Scientist: The target is a winged helix-turn-helix domain-containing protein from Natroniella.

Target sequence: MKLNYKIWLENEQGERVMGKGLLALLSFIDQTGSINKAAKELEMSYRAAWGKLNKAEEELGYDLIERRSGGRGGGGSRLTEKGNNLLDKFNKFSKKVDQELNIMFLDFFDR

Starting minibinder: SVEELIEDMMEEMEIALENGDEEDFNDIIQELFDILFEEEDEELLEEIMSKYPDAGEEFKKRRQ

A model of the two together, with the target as the first chain:
């Protein structure tokens, strides 16, 4: 038997602003520099990925993604400073929650 | 909006082309054609198909 759970963050109005899906999308954009490549990795369309990003930015009130114009090293999409900060914080938080929940699970179900 | 989505797709596909990323460019432009067709924006669809004729021919074949 193993533990499975979901975590997401909401604003004060109850709208979702961060969860596992958005986390993965931001992470792949950071790795690839491309919304389309990130969408492909997550088996979603560009439109679906764009919509998820746009919704999150609207609810947060700041941009998570920015474009860099071509030049040395080429152009692409990348995380804003606030986008990187949100990604990093949610990653660290999720790891800590996972550790604590698994300890509790073993304490209750595995003697 | 769909108009903002189309603008962002056009920007990203042009960046992909500038980077020489043909796979990314082809993925984006084919989805853009589908969206423009669904939105019945025939003027913009024809403009983009004229600018990228090989991609336009692929789109026409997919619709047969």
């Amino acid at each position: 038997m193993k533990l499975n759970y979901k975590i997401w963050l909401e604003n004060e109005q109850g709208e979702r602003v961060m969860g596992k899906g958005l986390l993965a999308l931001l992470s792949f954009i950071d790795q690839t520099g491309s919304i389309n490549k990130a969408a492909k990795e997550l088996e979603m369309s560009y439109r679906a990925a764009w919509g998820k990003l746009n919704k999150a930015e609207e609810e947060l009130g700041y941009d998570l993604i920015e474009r860099r114009s071509g030049g040395r090293g080429g152009g692409g999409s990348r995380l804003t400073e606030k986008g990187n900060n949100l990604l990093d914080k949610f990653n660290k938080f999720s790891k800590k929650v996972d550790q604590e929940l698994n300890i509790m699970f073993l304490d209750f179900f595995d003697r | 909006s769909v108009e903002e989505l189309i603008e962002d797709m056009m920007e990203e596909m042009e960046i992909a082309l500038e980077n020489g990323d043909e796979e990314d460019f082809n993925d984006i432009i084919q989805e853009l054609f589908d969206i423009l067709f669904e939105e019945e924006d025939e003027e913009l669809l024809e403009e983009i198909m004229s600018k990228y004729p090989d991609a336009g021919e692929e789109f026409k074949k997919r619709r047969q």

Colleague: Every structure here is computed, and each effect reflects a model's assessment of the interface rather than a measurement.

Scientist: What does D8W do in the binder's first helix?

Colleague: The predicted effect is positive. D8 hydrogen-bonded to the target's W50 and, through backbone, to R67. Tryptophan instead packs against target residues I35, W50, I65, E66 and R67. Its broad ring probably covers this partly nonpolar patch well enough to outweigh those bonds and a lost salt bridge between binder E12 and R67. This mutant becomes the baseline.

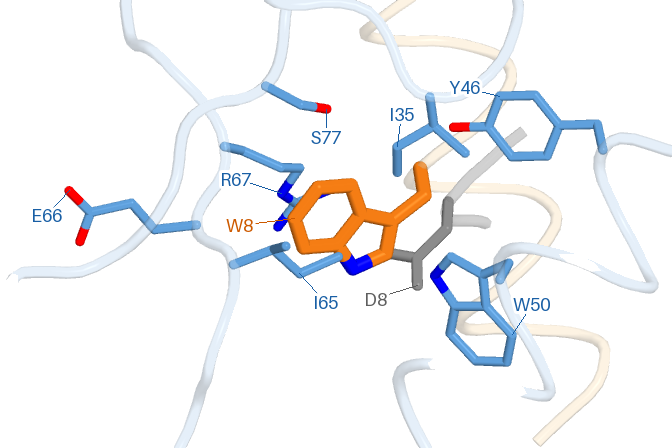
D8W near target I35, W50, I65 and R67, with the old side chain gray, the new one orange and target residues blue. Each close-up shows one of several predicted models, with close polar atoms joined by dashes; the description keeps to bonds found in a majority of the models.

Scientist: And E12R+E18M, in the same helix?

Colleague: Computed binding goes down sharply. E12 hydrogen-bonded to the target's S34, Y46 and S77 and the backbone of I35 and N36, while E18 had no lasting contact. The mutant cannot be docked with confidence. I suspect arginine, which cannot replace glutamate as a hydrogen-bond acceptor, but the mutations aren't separated.

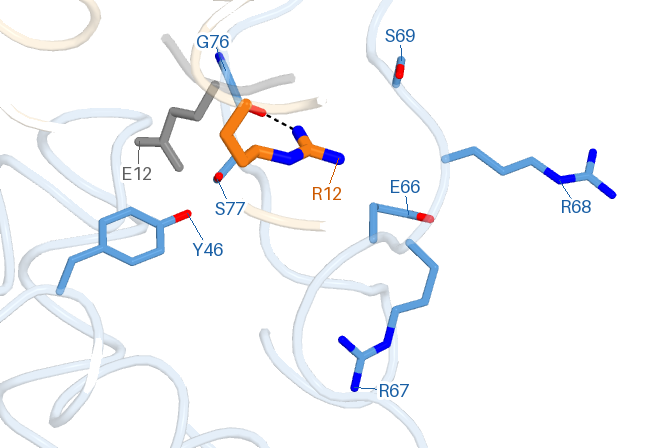
E12R beside target Y46, R67 and S77.

Scientist: What about I15N+D27H, one in each of the first two helices?

Colleague: It underperforms in silico. I15 lay against the target's loop at G75 and G76; asparagine touches only G75. Histidine keeps D27's hydrogen bond to target N36 but loses its salt bridge to K40. Either loss could be responsible.

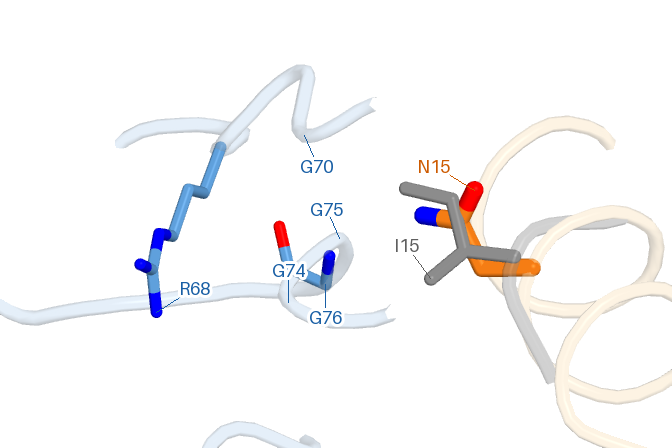
I15N by the target loop around G75 and G76.

Scientist: How does L5I fare?

Colleague: It is predicted to be severely damaging. The binder's L5 nestled against target Y46, R47 and W50, and with isoleucine no reliable complex emerges. The two are equally large, so shape probably matters: isoleucine branches closer to the backbone.

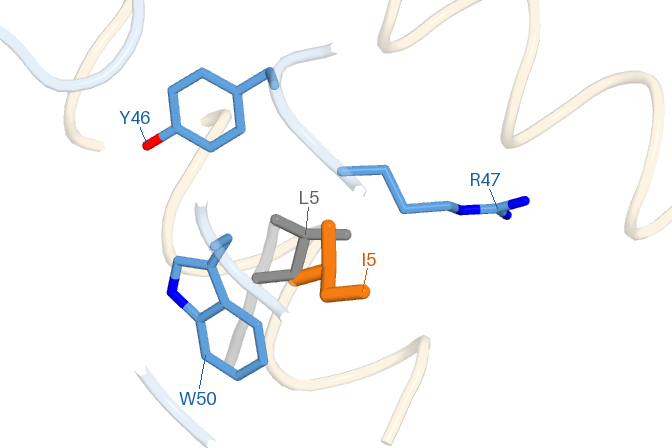
L5I with target Y46, R47 and W50.

Scientist: Next door, E4F?

Colleague: The predicted effect is strongly negative. Phenylalanine rests on the target's W50 just as glutamate did, and binder W8 even gains a hydrogen bond to target S77. The contacts don't explain the drop.

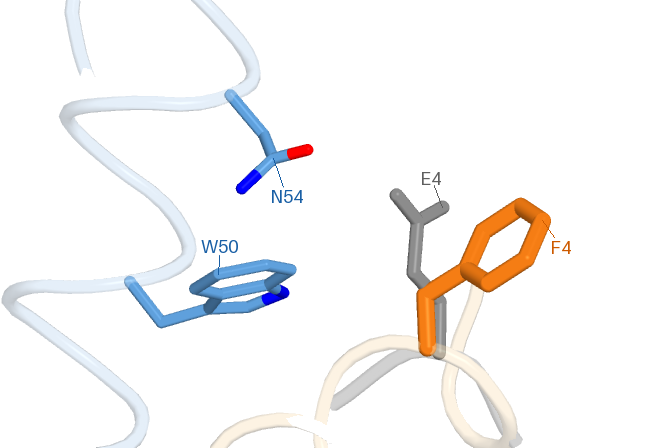
E4F near target W50 and N54.

Scientist: What happens with L5V?

Colleague: Computed binding falls steeply. Valine still meets the target's Y46, R47 and W50, though binder E12 loses its hydrogen bond to S77. Shorter than leucine and branched like isoleucine, it may touch the same partners while fitting them poorly.

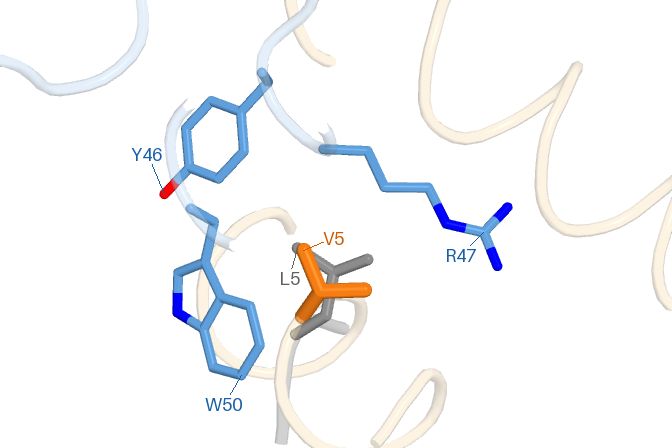
L5V facing target Y46, R47 and W50.

Scientist: And L5F?

Colleague: It underperforms badly in silico. Leucine's packing on target Y46, R47 and W50 gives way to an uncertain placement of the binder. A rigid ring may not fit between them. With smaller, equal and larger replacements all falling short, the site seems to favor leucine's shape.

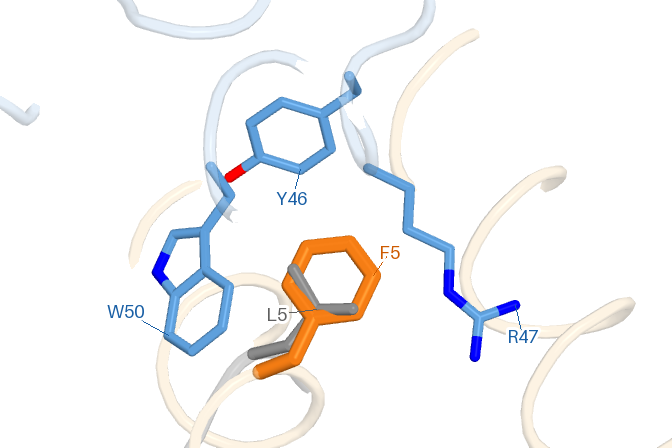
L5F alongside target Y46, R47 and W50.

Scientist: In the second helix, what does I28T do?

Colleague: Its predicted effect is heavily negative. I28 sat against the target's N36 and Y46, which threonine only grazes, and binder D27 loses its hydrogen bond to N36. A smaller, polar side chain probably supplies too little nonpolar surface.

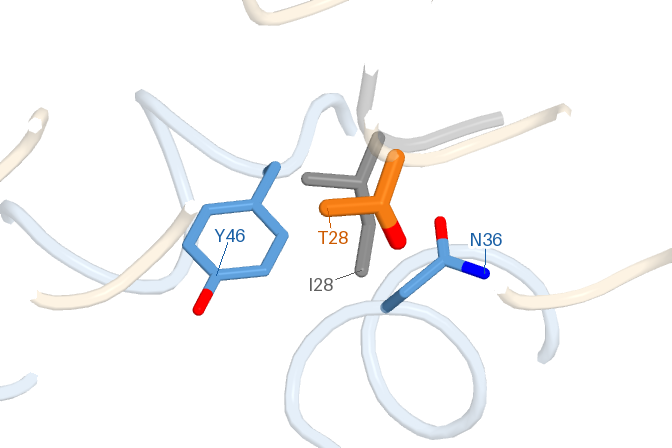
I28T next to target N36 and Y46.

Scientist: How about I28A?

Colleague: Computed binding drops a long way, and the model finds no dependable arrangement. A lone methyl group presumably cannot replace isoleucine's packing on target N36 and Y46.

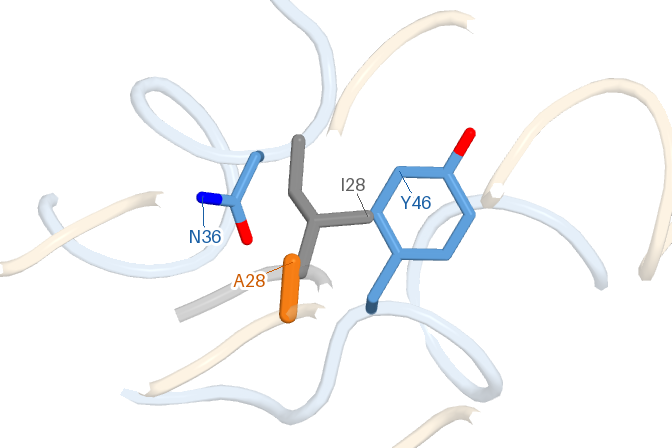
I28A opposite target N36 and Y46.

Scientist: What comes of E4Y+I15M?

Colleague: The pair is predicted to be very damaging. Tyrosine keeps glutamate's contact with target W50, and methionine keeps isoleucine's with G75 and G76, so the contacts offer no explanation. The resemblance to E4F casts suspicion on the ring at position 4, without clearing methionine.

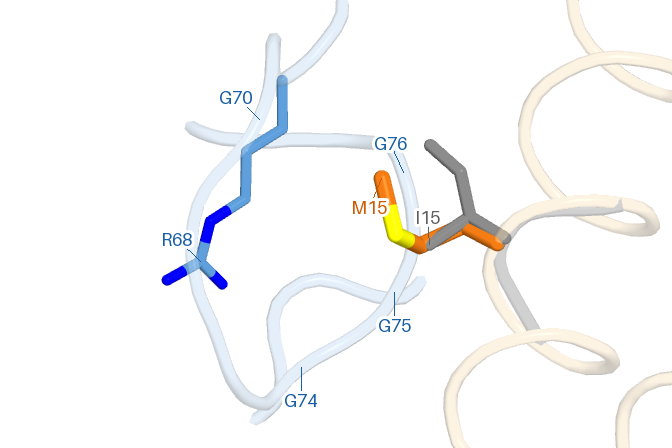
I15M near target G74, G75 and G76.

Scientist: And L5F+I15D?

Colleague: The predicted effect is markedly negative. The baseline's L5 packs on target Y46, R47 and W50, and its I15 on G75 and G76, but this mutant has no trustworthy docking. L5F alone did the same, so aspartate's contribution is unknown.

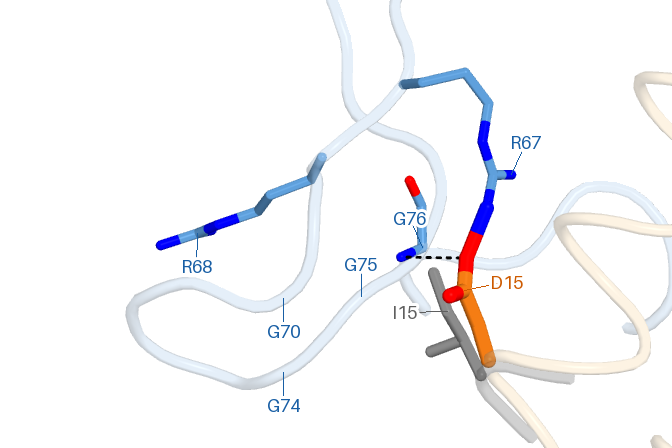
I15D with target R67, G75 and G76.

Scientist: Back at position 8, what does W8F do?

Colleague: Computed binding goes down. Phenylalanine retains the target's W50 and R67 but gives up I35, I65 and E66. Tryptophan's larger ring system seems necessary to span the patch.

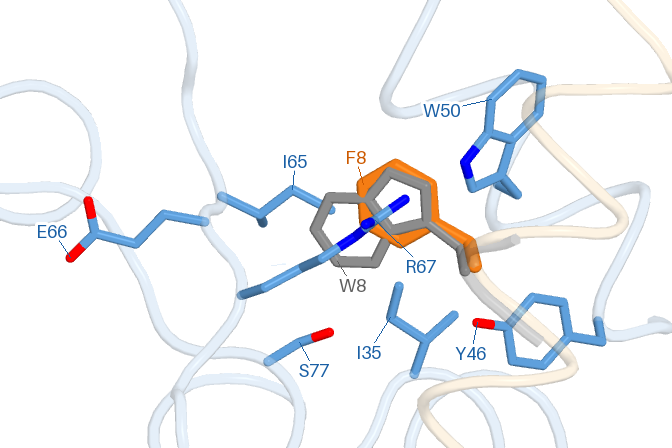
W8F among target I35, W50, I65, E66 and R67.

Scientist: How does E7N compare?

Colleague: It is predicted to be tolerated, with essentially no change. The binder's E7 only brushed target R67, and asparagine has no persistent contact, so there was probably little to lose. The baseline keeps E7.

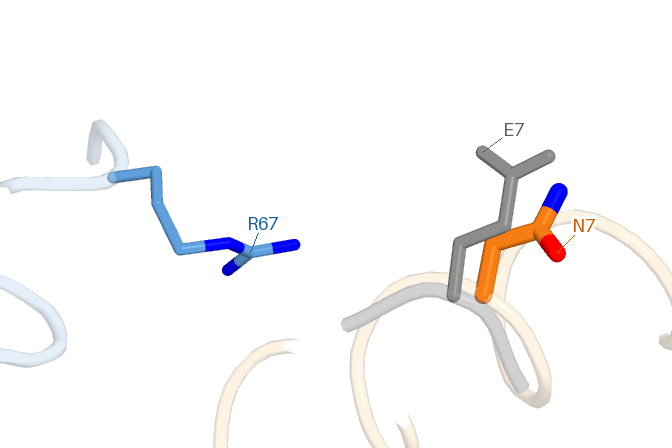
E7N near target R67.

Scientist: And E18K?

Colleague: Computed binding stays about level. Neither glutamate nor lysine engages the target consistently, which likely explains why reversing the charge matters little. The baseline stands.

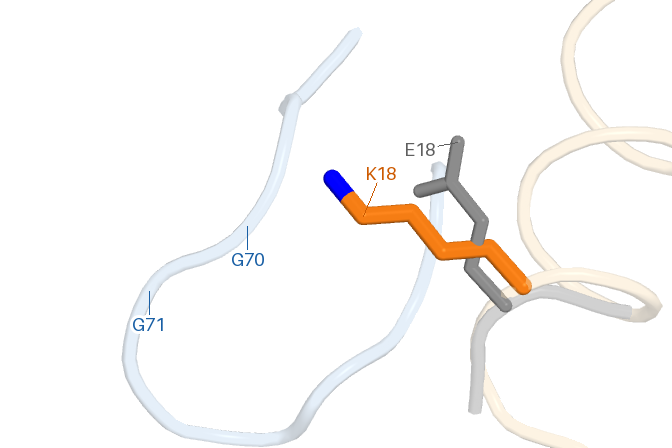
E18K near target G70 and G71.

Scientist: What about E4K+D24N?

Colleague: It outperforms the baseline in silico. Lysine packs on target W50, as glutamate did. At binder position 24, asparagine keeps aspartate's hydrogen bond to target N36 and packing on K37, but loses the bond to S34 and packing on N36. Binder E12 gains contact with G75 and loses its bond to S77, while D27 loses its bond to N36.

These contacts don't account for the gain. Making an acidic binder less negative might help, but neither mutation can be credited alone. Both enter the baseline.

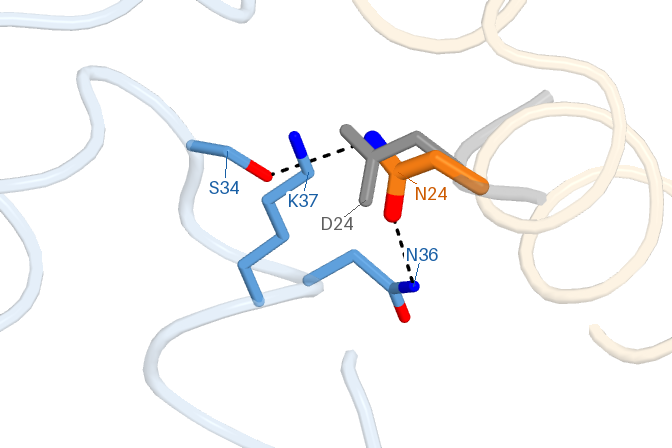
D24N beside target S34, N36 and K37.

Scientist: What does A16S+I28V do?

Colleague: The predicted effect is roughly neutral. Binder position 16 has no sustained target contact either way, and valine preserves isoleucine's packing on target N36. Salt bridges from binder E7 to R67 and E23 to K40 disappear at no evident net cost. Valine is shaped like threonine, which suggests nonpolar character matters at 28, although the backgrounds differ. Neither mutation is kept.

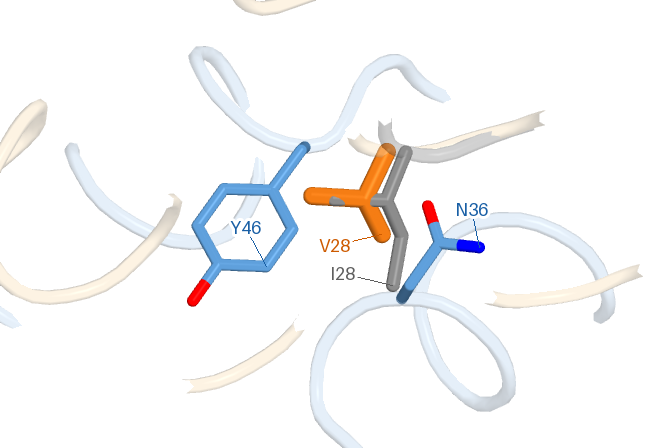
I28V with target N36 and Y46.

Scientist: Which design is best overall?

Colleague: D8W+E4K+D24N, with a confidently modelled interface and predicted binding far above the starting design's.

Final sequence: SVEKLIEWMMEEMEIALENGDEENFNDIIQELFDILFEEEDEELLEEIMSKYPDAGEEFKKRRQ

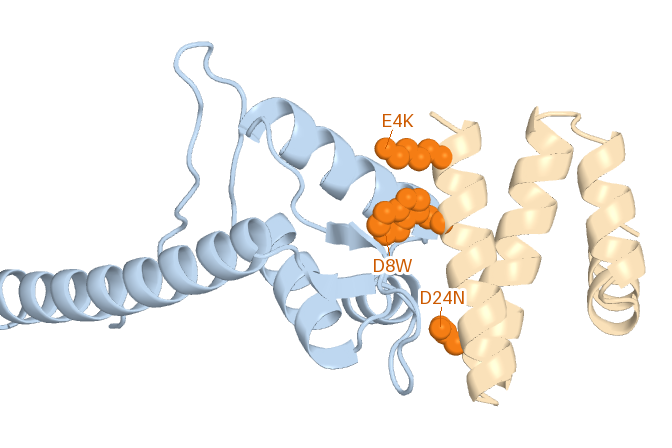
The final complex, with the target pale blue, the binder pale orange and side chains that differ from the start as orange spheres.

Scientist: So what does this target want from a binder?

Colleague: The predictions favor well-fitted nonpolar packing around the target's Y46 and W50: leucine at binder position 5, and tryptophan at 8, reaching across to I65 and R67. Position 28 suits isoleucine, or apparently valine, against target N36.

Less directly, they support glutamate at 12 for hydrogen bonds around target S34 to N36, isoleucine at 15 against the glycine loop, and aspartate at 27 facing K40. Lysine at 4 and asparagine at 24 are favored as a pair. In the model, binder D21 forms a salt bridge with target K37, and binder E38 and E39 with target R47, though those positions are untested.

Positions 7 and 18 appear permissive. The predictions argue against aromatics at 4, isoleucine, valine or phenylalanine at 5, a smaller ring at 8, and alanine or threonine at 28.